Biochemist: How does a binder grip a helical surface where greasy side chains sit beside charged ones? Covering the first means shedding water that the second would rather keep.

Structural biologist: That is the problem on this globin from Aplysia kurodai, and our binder is a nanobody. All structures and outcomes here are computed rather than measured.

Biochemist: The target sequence is: SLSAAEADLVGKSWAPVYANKDANGDAFLLSLFEKFPNNANYFADFKGKSIADIKASPKLRDVSSRIFTRLNEFVNNAADAGKMSAMLSQFASEHVGFGVGSAQFENVRSMFPAFVASLSAPPADDAWNKLFGLIVAALKAAGK

The starting nanobody, numbered sequentially rather than by an antibody scheme, is: EVQLVESGGGLVQAGGSLRLSCVASGIILKSSRMAWYRQPPGNERDWVATIFGRFKLYADSVKGRFTVSRDNAKNTLYLQMNSLEPEDTATYYCWDLWNNIWGQGTLVTVSS

Predicted starting complex, target first:
């Protein structure tokens, strides 16, 4: 889990991003697919599609909303060691069956702190990096 | 109606620099998610750079050489291209994510 100070920083940096989650979620997901095209291949609705086609698809909002809603749950519980342990185990269990592994979330980890920082949040880069580190570690422990 | 017009392309020797412009009408660039793409001759369109608010992201092949920026007063997107290489030869397009609108393109030719 994160320390109370780390969780506070993540929460404050996250709040304005989540307040506009539809636009910010779509923007982040498309930027992820621009930088790391292979990440899009793990979604049946996006596999083999150009960025313009993914943007035009109503499935973009469905996927981005699910990702941002789940991340919001992690942020809200980031300092609660018991809840975080359970949430990380459940998250890893869900993703083993999709073929999505730690490498895909390392790609997210490499971009997300800078994305959040660019939206006028207080600096929380190290705390965000730690949060995604926990997610990646849980995926690795589950066998990928 | 949203229109994007690129300019600033041309012939330049390797090692040189160019600045591309994308003038927008019908939208306010300040609040838009914009990108530069390029299409080398006979190839598919490749992502170059993205700007959204203060967030900037670059393809590995151009990182450190190209800079995307925006002038809100002129409603204009820029791509500063330094240390140009022959592999940078392409038609460059700007793209407005929210309206899914592309410009007409501007040709950049980098000679050795």
């Amino acid at each position: 889990s994160l320390s109370a100070a780390e969780a506070d920083l993540v929460g404050k940096s996250w709040a304005p991003v989540y307040a506009n989650k539809d636009a910010n979620g779509d923007a982040f997901l498309l930027s992820l697919f621009e930088k790391f095209p292979n990440n899009a291949n793990y979604f049946a609705d996006f596999k083999g599609k150009s960025i313009a086609d993914i943007k035009a698809s109503p499935k973009l909002r469905d996927v981005s909303s699910r990702i941002f809603t789940r991340l919001n749950e992690f942020v809200n519980n980031a300092a609660d060691a018991g809840k975080m342990s359970a949430m990380l185990s459940q998250f890893a269990s869900e993703h083993v069956g999709f073929g999505v592994g730690s490498a895909q979330f390392e790609n997210v980890r490499s971009m997300f702190p800078a994305f959040v920082a660019s939206l006028s949040a207080p600096p929380a880069d190290d705390a965000w990096n730690k949060l995604f580190g926990l997610i990646v570690a849980a995926l690795k422990a589950a066998g990928k | 109606e949203v229109q994007l017009v690129e300019s600033g392309g041309g012939l330049v020797q390797a090692g040189g620099s160019l600045r591309l412009s994308c003038v927008a009408s019908g939208i306010i660039l300040k609040s838009s998610r914009m990108a530069w793409y390029r299409q080398p001759p006979g190839n598919e369109r490749d992502w170059v750079a993205t700007i959204f608010g203060r967030f900037k992201l670059y393809a590995d092949s151009v990182k450190g050489r190209f800079t995307v920026s925006r002038d809100n007063a002129k409603n204009t997107l820029y791509l500063q291209m330094n240390s140009l290489e022959p592999e940078d030869t392409a038609t460059y397009y700007c793209w407005d994510l929210w309206n899914n609108i592309w410009g007409q393109g501007t040709l950049v030719t980098v000679s050795s």

The binder's Gly53, in CDR2, has no steady target contact. Would you expect Gly53 to Lys to loosen the hold?

Structural biologist: Yes, the predicted hold is far looser, and the mutant has no reliable placement on the target. A long side chain may not fit here, or the loop may need glycine's flexibility.

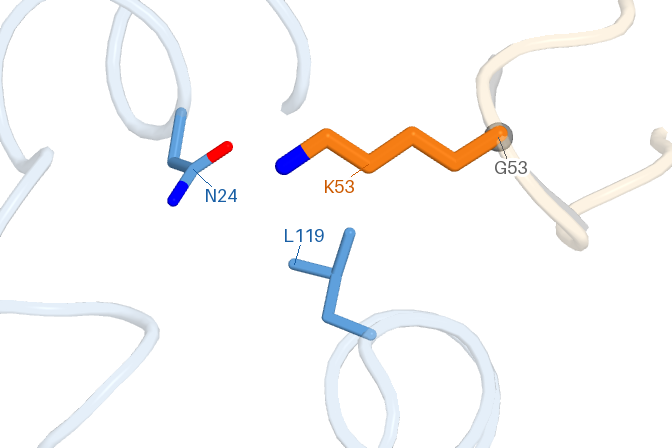
Gly53 to Lys, laid onto the earlier design's pose near target Asn24 and Leu119, with the old side chain gray, the new one orange and target residues blue. These views use one predicted model apiece and draw its polar contacts as dashes; the discussion ignores those that don't recur across predictions.

Biochemist: The binder's Ile28, in CDR1, also lacks a steady contact. Does Ile28 to Thr improve complementarity?

Structural biologist: No, predicted binding is about the same. Threonine doesn't engage the target either, so the baseline, our best design so far, keeps isoleucine.

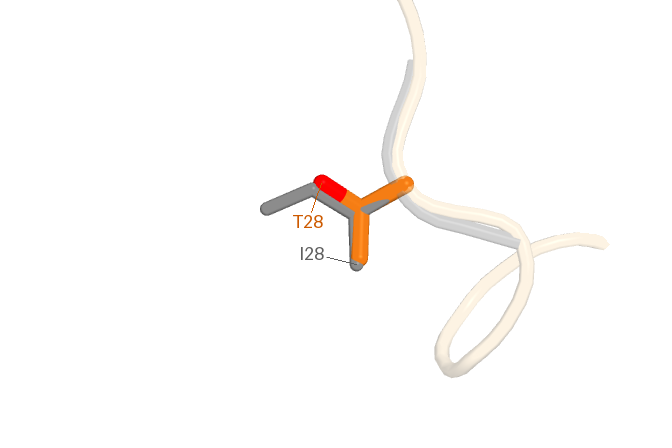
Ile28 to Thr, with no target residue close enough to draw.

Biochemist: Asn100, in the binder's CDR3, grazes the target's Ala52 and Ala56. I'm curious whether Asn100 to Asp leaves the target bound more firmly.

Structural biologist: Yes, more firmly in the prediction, and this becomes the baseline. Aspartate only brushes the target's Lys55, but a negative charge near that lysine plausibly helps even without a close salt bridge.

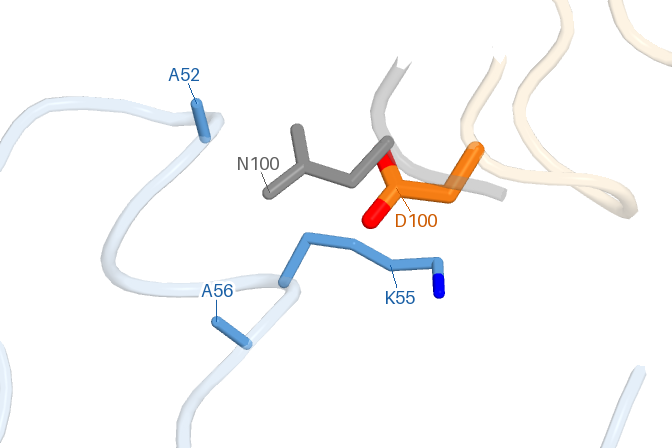
Asn100 to Asp, with target Ala52, Lys55 and Ala56.

Biochemist: With Asp100 in place, the binder's Ile28 still has no steady partner. Does Ile28 to Thr compromise binding now?

Structural biologist: No, it roughly matches the baseline's computed binding. Threonine again makes no lasting contact, which suggests this position lies outside the interface. Isoleucine stays.

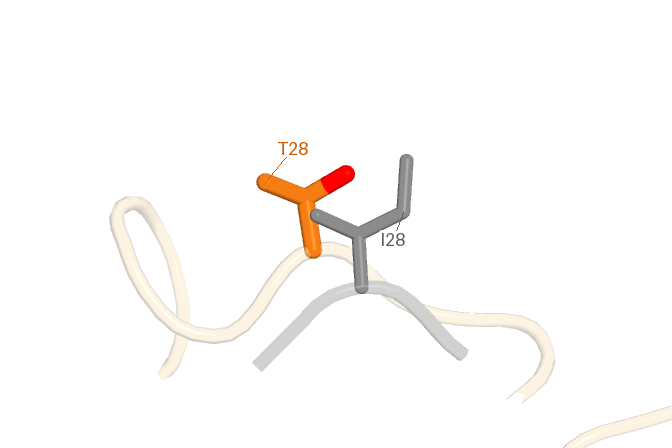
Ile28 to Thr, with no target residue within drawing range.

Biochemist: The binder's Tyr58, in CDR2, hydrogen-bonds through its backbone to the target's Lys35. Would you expect Tyr58 to Asp to loosen the hold?

Structural biologist: No, it is predicted to tighten it, so Asp58 joins the baseline. The same backbone bond persists, so the contacts don't explain the gain. Longer-range attraction to Lys35 is one possibility.

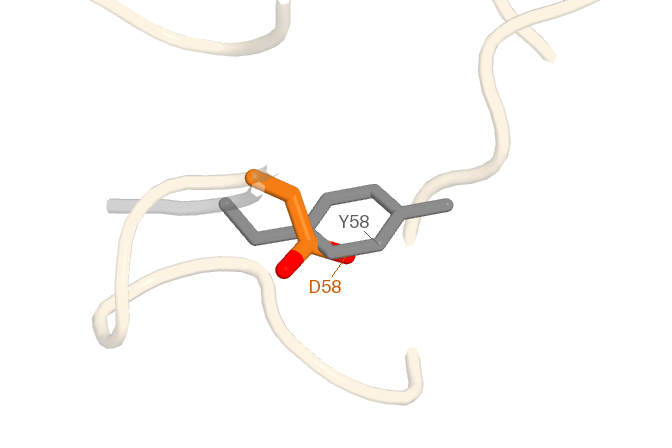
Tyr58 to Asp, with no target residue close enough to draw.

Biochemist: On this baseline, the binder's Gly53 remains without a steady contact. Does Gly53 to Lys improve the fit here?

Structural biologist: No, modelled binding worsens. This time lysine rests against the target's Leu119 and the binder's Phe55 gains target Ser118, while the binder's Trp95 loses target Lys55. With lysine unfavorable on both backgrounds, I infer that this loop prefers glycine, which we keep.

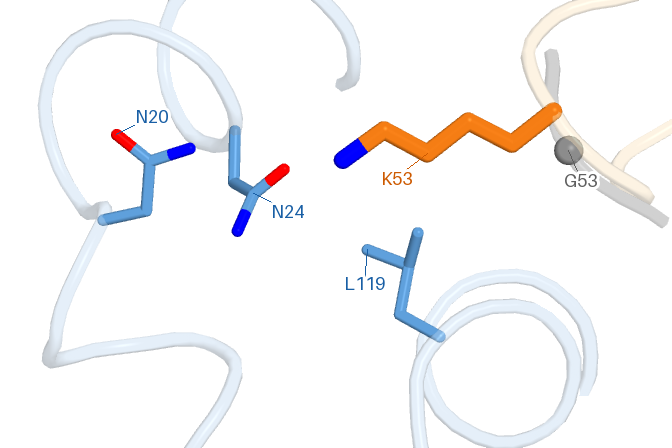
Gly53 to Lys, with target Asn20, Asn24 and Leu119.

Biochemist: Arg33, in the binder's CDR1, lies against the target's Ala27, hydrogen-bonds to Ser31 and forms a salt bridge with Glu34. Does Arg33 to Phe leave the target bound more firmly?

Structural biologist: Yes, the prediction is firmer, and Phe33 enters the baseline. The ring covers the target's Ala27 and Leu30, although both polar links go and the binder's Trp95 loses its contact with target Lys55. Burying that nonpolar patch probably outweighs the salt bridge, especially as Glu34 has other partners.

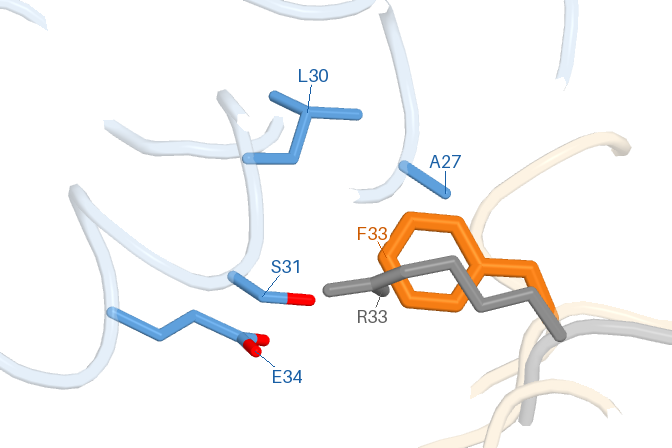
Arg33 to Phe, with target Ala27, Leu30, Ser31 and Glu34.

Biochemist: The binder's Phe55, in CDR2, sits against the target's Ala114, Phe115 and Ser118. Does Phe55 to Leu compromise binding?

Structural biologist: Yes, severely, by the prediction. Leucine touches the target's Met111, Ala114 and Phe115, but not Ser118, and its neighbors rearrange. The binder's Phe33 trades target Leu30 for Ser31 and Phe115. Its Phe52 leaves Ala27 and gains a backbone hydrogen bond to Ser118, while its Arg54 loses the bond to that serine. The flat ring seems to set how the binder sits, so it stays.

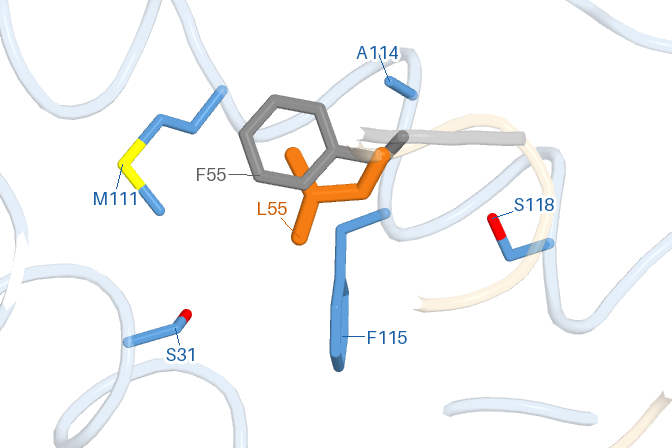
Phe55 to Leu, with the old binder laid onto the new pose, near target Ser31, Met111, Ala114, Phe115 and Ser118.

Biochemist: The binder's Phe33 covers the target's Ala27 and Leu30. Would you expect Phe33 to Gly to loosen the hold?

Structural biologist: Yes, the predicted hold weakens sharply, and no dependable bound arrangement emerges. Removing the side chain presumably leaves a gap over that patch. We keep phenylalanine.

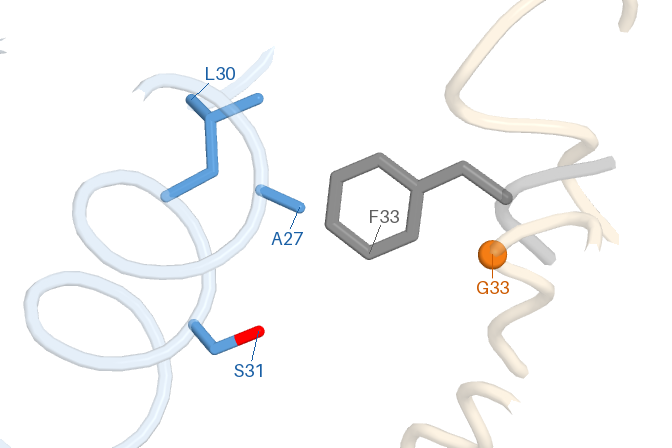
Phe33 to Gly, with target Ala27, Leu30 and Ser31.

Biochemist: Back at the binder's Phe55, against target Ala114, Phe115 and Ser118, does Phe55 to Met improve complementarity?

Structural biologist: No, computed binding is much worse. Methionine keeps Ala114 and Phe115 but loses Ser118. As with leucine, the binder's Phe33 shifts from target Leu30 to Ser31, its Phe52 moves from Ala27 to Ser118, and its Arg54 loses its hydrogen bond. Being hydrophobic is apparently not enough without the ring's shape, so Phe55 remains.

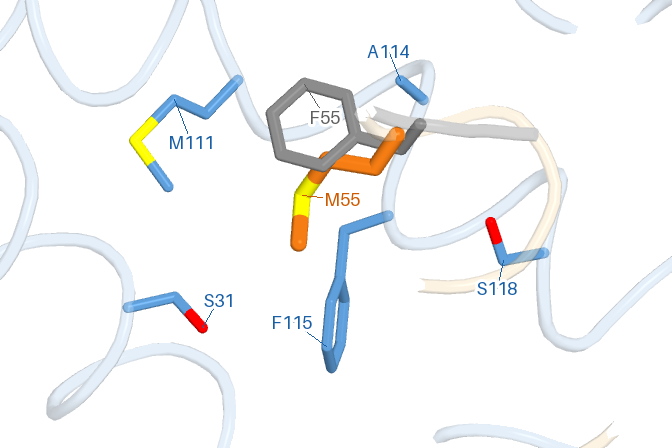
Phe55 to Met, with the old binder laid onto the new pose, near target Ser31, Met111, Ala114, Phe115 and Ser118.

Biochemist: Thr50, in the binder's CDR2, hydrogen-bonds to the target's Glu34. I wonder whether Thr50 to Val leaves the target held more firmly.

Structural biologist: No, far less firmly in the prediction. Valine makes only glancing contact with the target's Ser31 and Glu34. It has nearly threonine's shape, so the likely cost is the missing hydroxyl, which leaves a partly buried carboxylate short of a donor. Threonine stays.

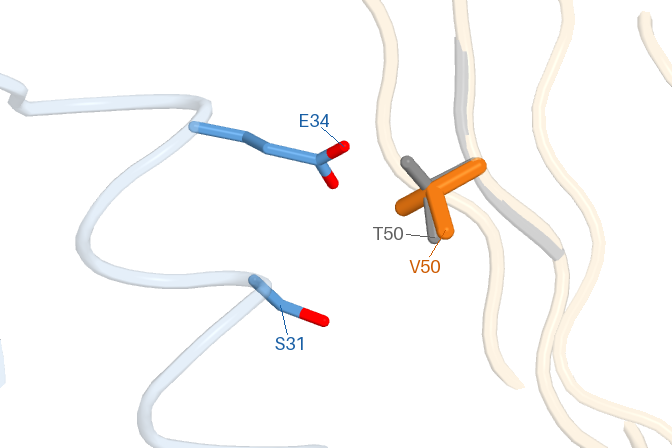
Thr50 to Val, with target Ser31 and Glu34.

Biochemist: Consider the binder's Phe33 again, over target Ala27 and Leu30. Does Phe33 to Tyr compromise binding?

Structural biologist: No, it is predicted to about match the baseline. Tyrosine keeps both contacts and also reaches the target's Ser31 and Glu34, hydrogen-bonding to the serine's backbone and to the glutamate. The binder's Leu97 gains target Lys55, and its Trp98 gains Leu30. The new bonds may only repay the cost of stripping water from the hydroxyl. Phe33 is retained.

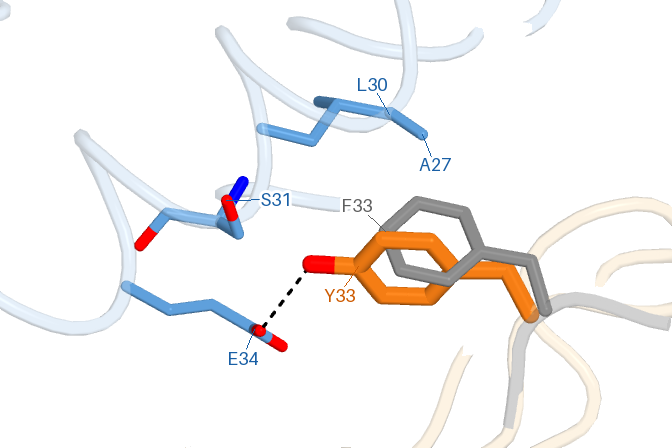
Phe33 to Tyr, with target Ala27, Leu30, Ser31 and Glu34.

Biochemist: In the current baseline, the binder's Asp100 just skims the target's Ala52. Would you expect Asp100 to Glu to loosen the hold?

Structural biologist: No, the modelled hold is essentially unchanged. Glutamate lies along the target's Lys55 and forms a salt bridge, while the binder's Trp98 swaps its backbone hydrogen bond to that lysine for packing. The trade may cancel out, or nearby negative charge may be all that matters. Aspartate stays.

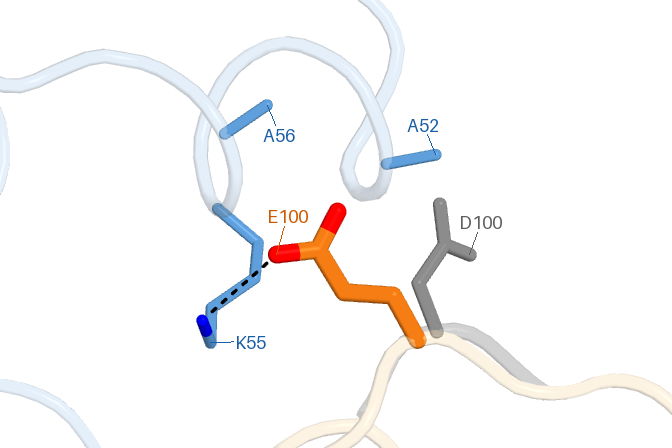
Asp100 to Glu, with target Ala52, Lys55 and Ala56.

Biochemist: Where the binder's Phe33 meets target Ala27 and Leu30, does Phe33 to Glu improve the match?

Structural biologist: No, predicted binding falls steeply. Glutamate touches the target's Ala27 and hydrogen-bonds to Ser31, but gives up Leu30 and sits close to Glu34. The binder's Leu97 picks up Leu30, and its Trp98 again trades the bond to target Lys55 for packing. Charge repulsion and loss of the ring probably both hurt, so we keep Phe33.

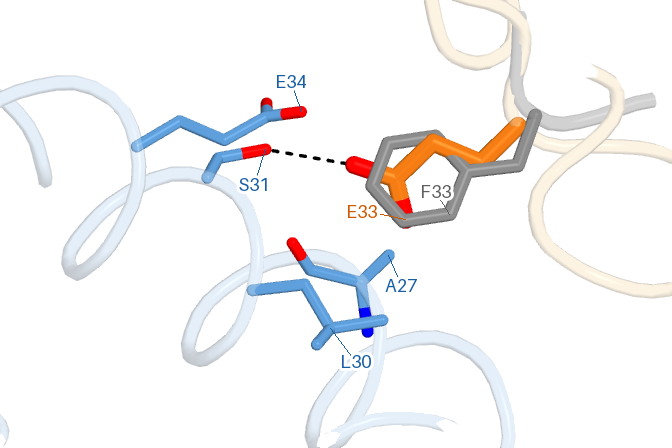
Phe33 to Glu, with target Ala27, Leu30, Ser31 and Glu34.

Biochemist: Arg54, in the binder's CDR2, leans on the target's Ser118 and hydrogen-bonds to its backbone. Does Arg54 to Thr leave the target bound more firmly?

Structural biologist: No, less firmly, according to the prediction. Threonine keeps a hydrogen bond to that backbone but loses the packing, so arginine's length probably contributes. Arg54 stays.

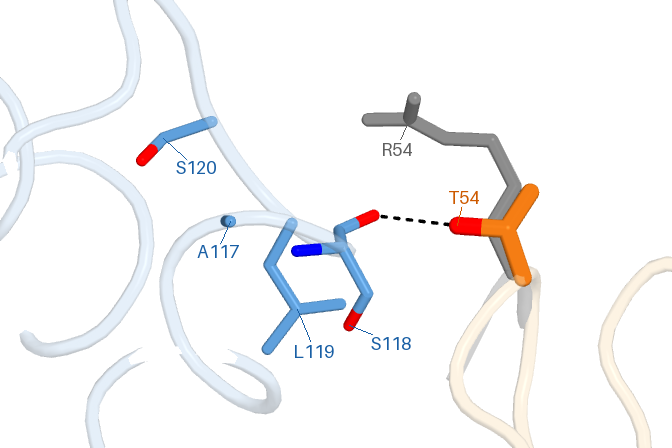
Arg54 to Thr, with target Ala117, Ser118, Leu119 and Ser120.

Biochemist: Which design comes out best overall?

Structural biologist: The one carrying Arg33 to Phe, Tyr58 to Asp and Asn100 to Asp. It is predicted to bind far better than the start, with a confidently modelled interface.

Its sequence is: EVQLVESGGGLVQAGGSLRLSCVASGIILKSSFMAWYRQPPGNERDWVATIFGRFKLDADSVKGRFTVSRDNAKNTLYLQMNSLEPEDTATYYCWDLWNDIWGQGTLVTVSS

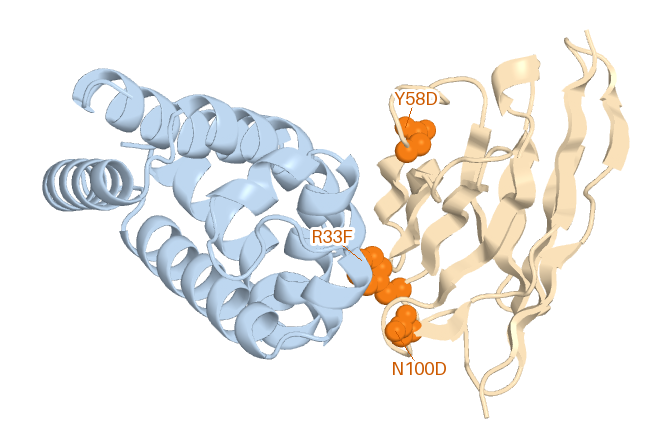
The whole final complex, with the target pale blue, the binder pale orange and side chains that differ from the start as orange spheres.

Biochemist: So what does this target want from a binder?

Structural biologist: The predictions favor aromatic rings over its nonpolar patches: Phe or Tyr at binder position 33 for target Ala27 and Leu30, and Phe at 55 for Ala114, Phe115 and Ser118. The binder's Phe52, Leu57, Trp95 and Trp98 add further packing, though no mutant tests them.

For the target's Glu34, they favor a hydrogen-bond donor at binder position 50, alongside the untested Tyr37 and Trp47. They also favor Arg54 against target Ser118, Asp or Glu at 100 near target Lys55, and Asp at 58, whose backbone meets target Lys35, the salt-bridge partner of the binder's Asp60.

In the binder, they argue against Gly or Glu at 33, Val at 50, Lys at 53, Thr at 54, and Leu or Met at 55. Extra contacts alone are no promise of better predicted binding.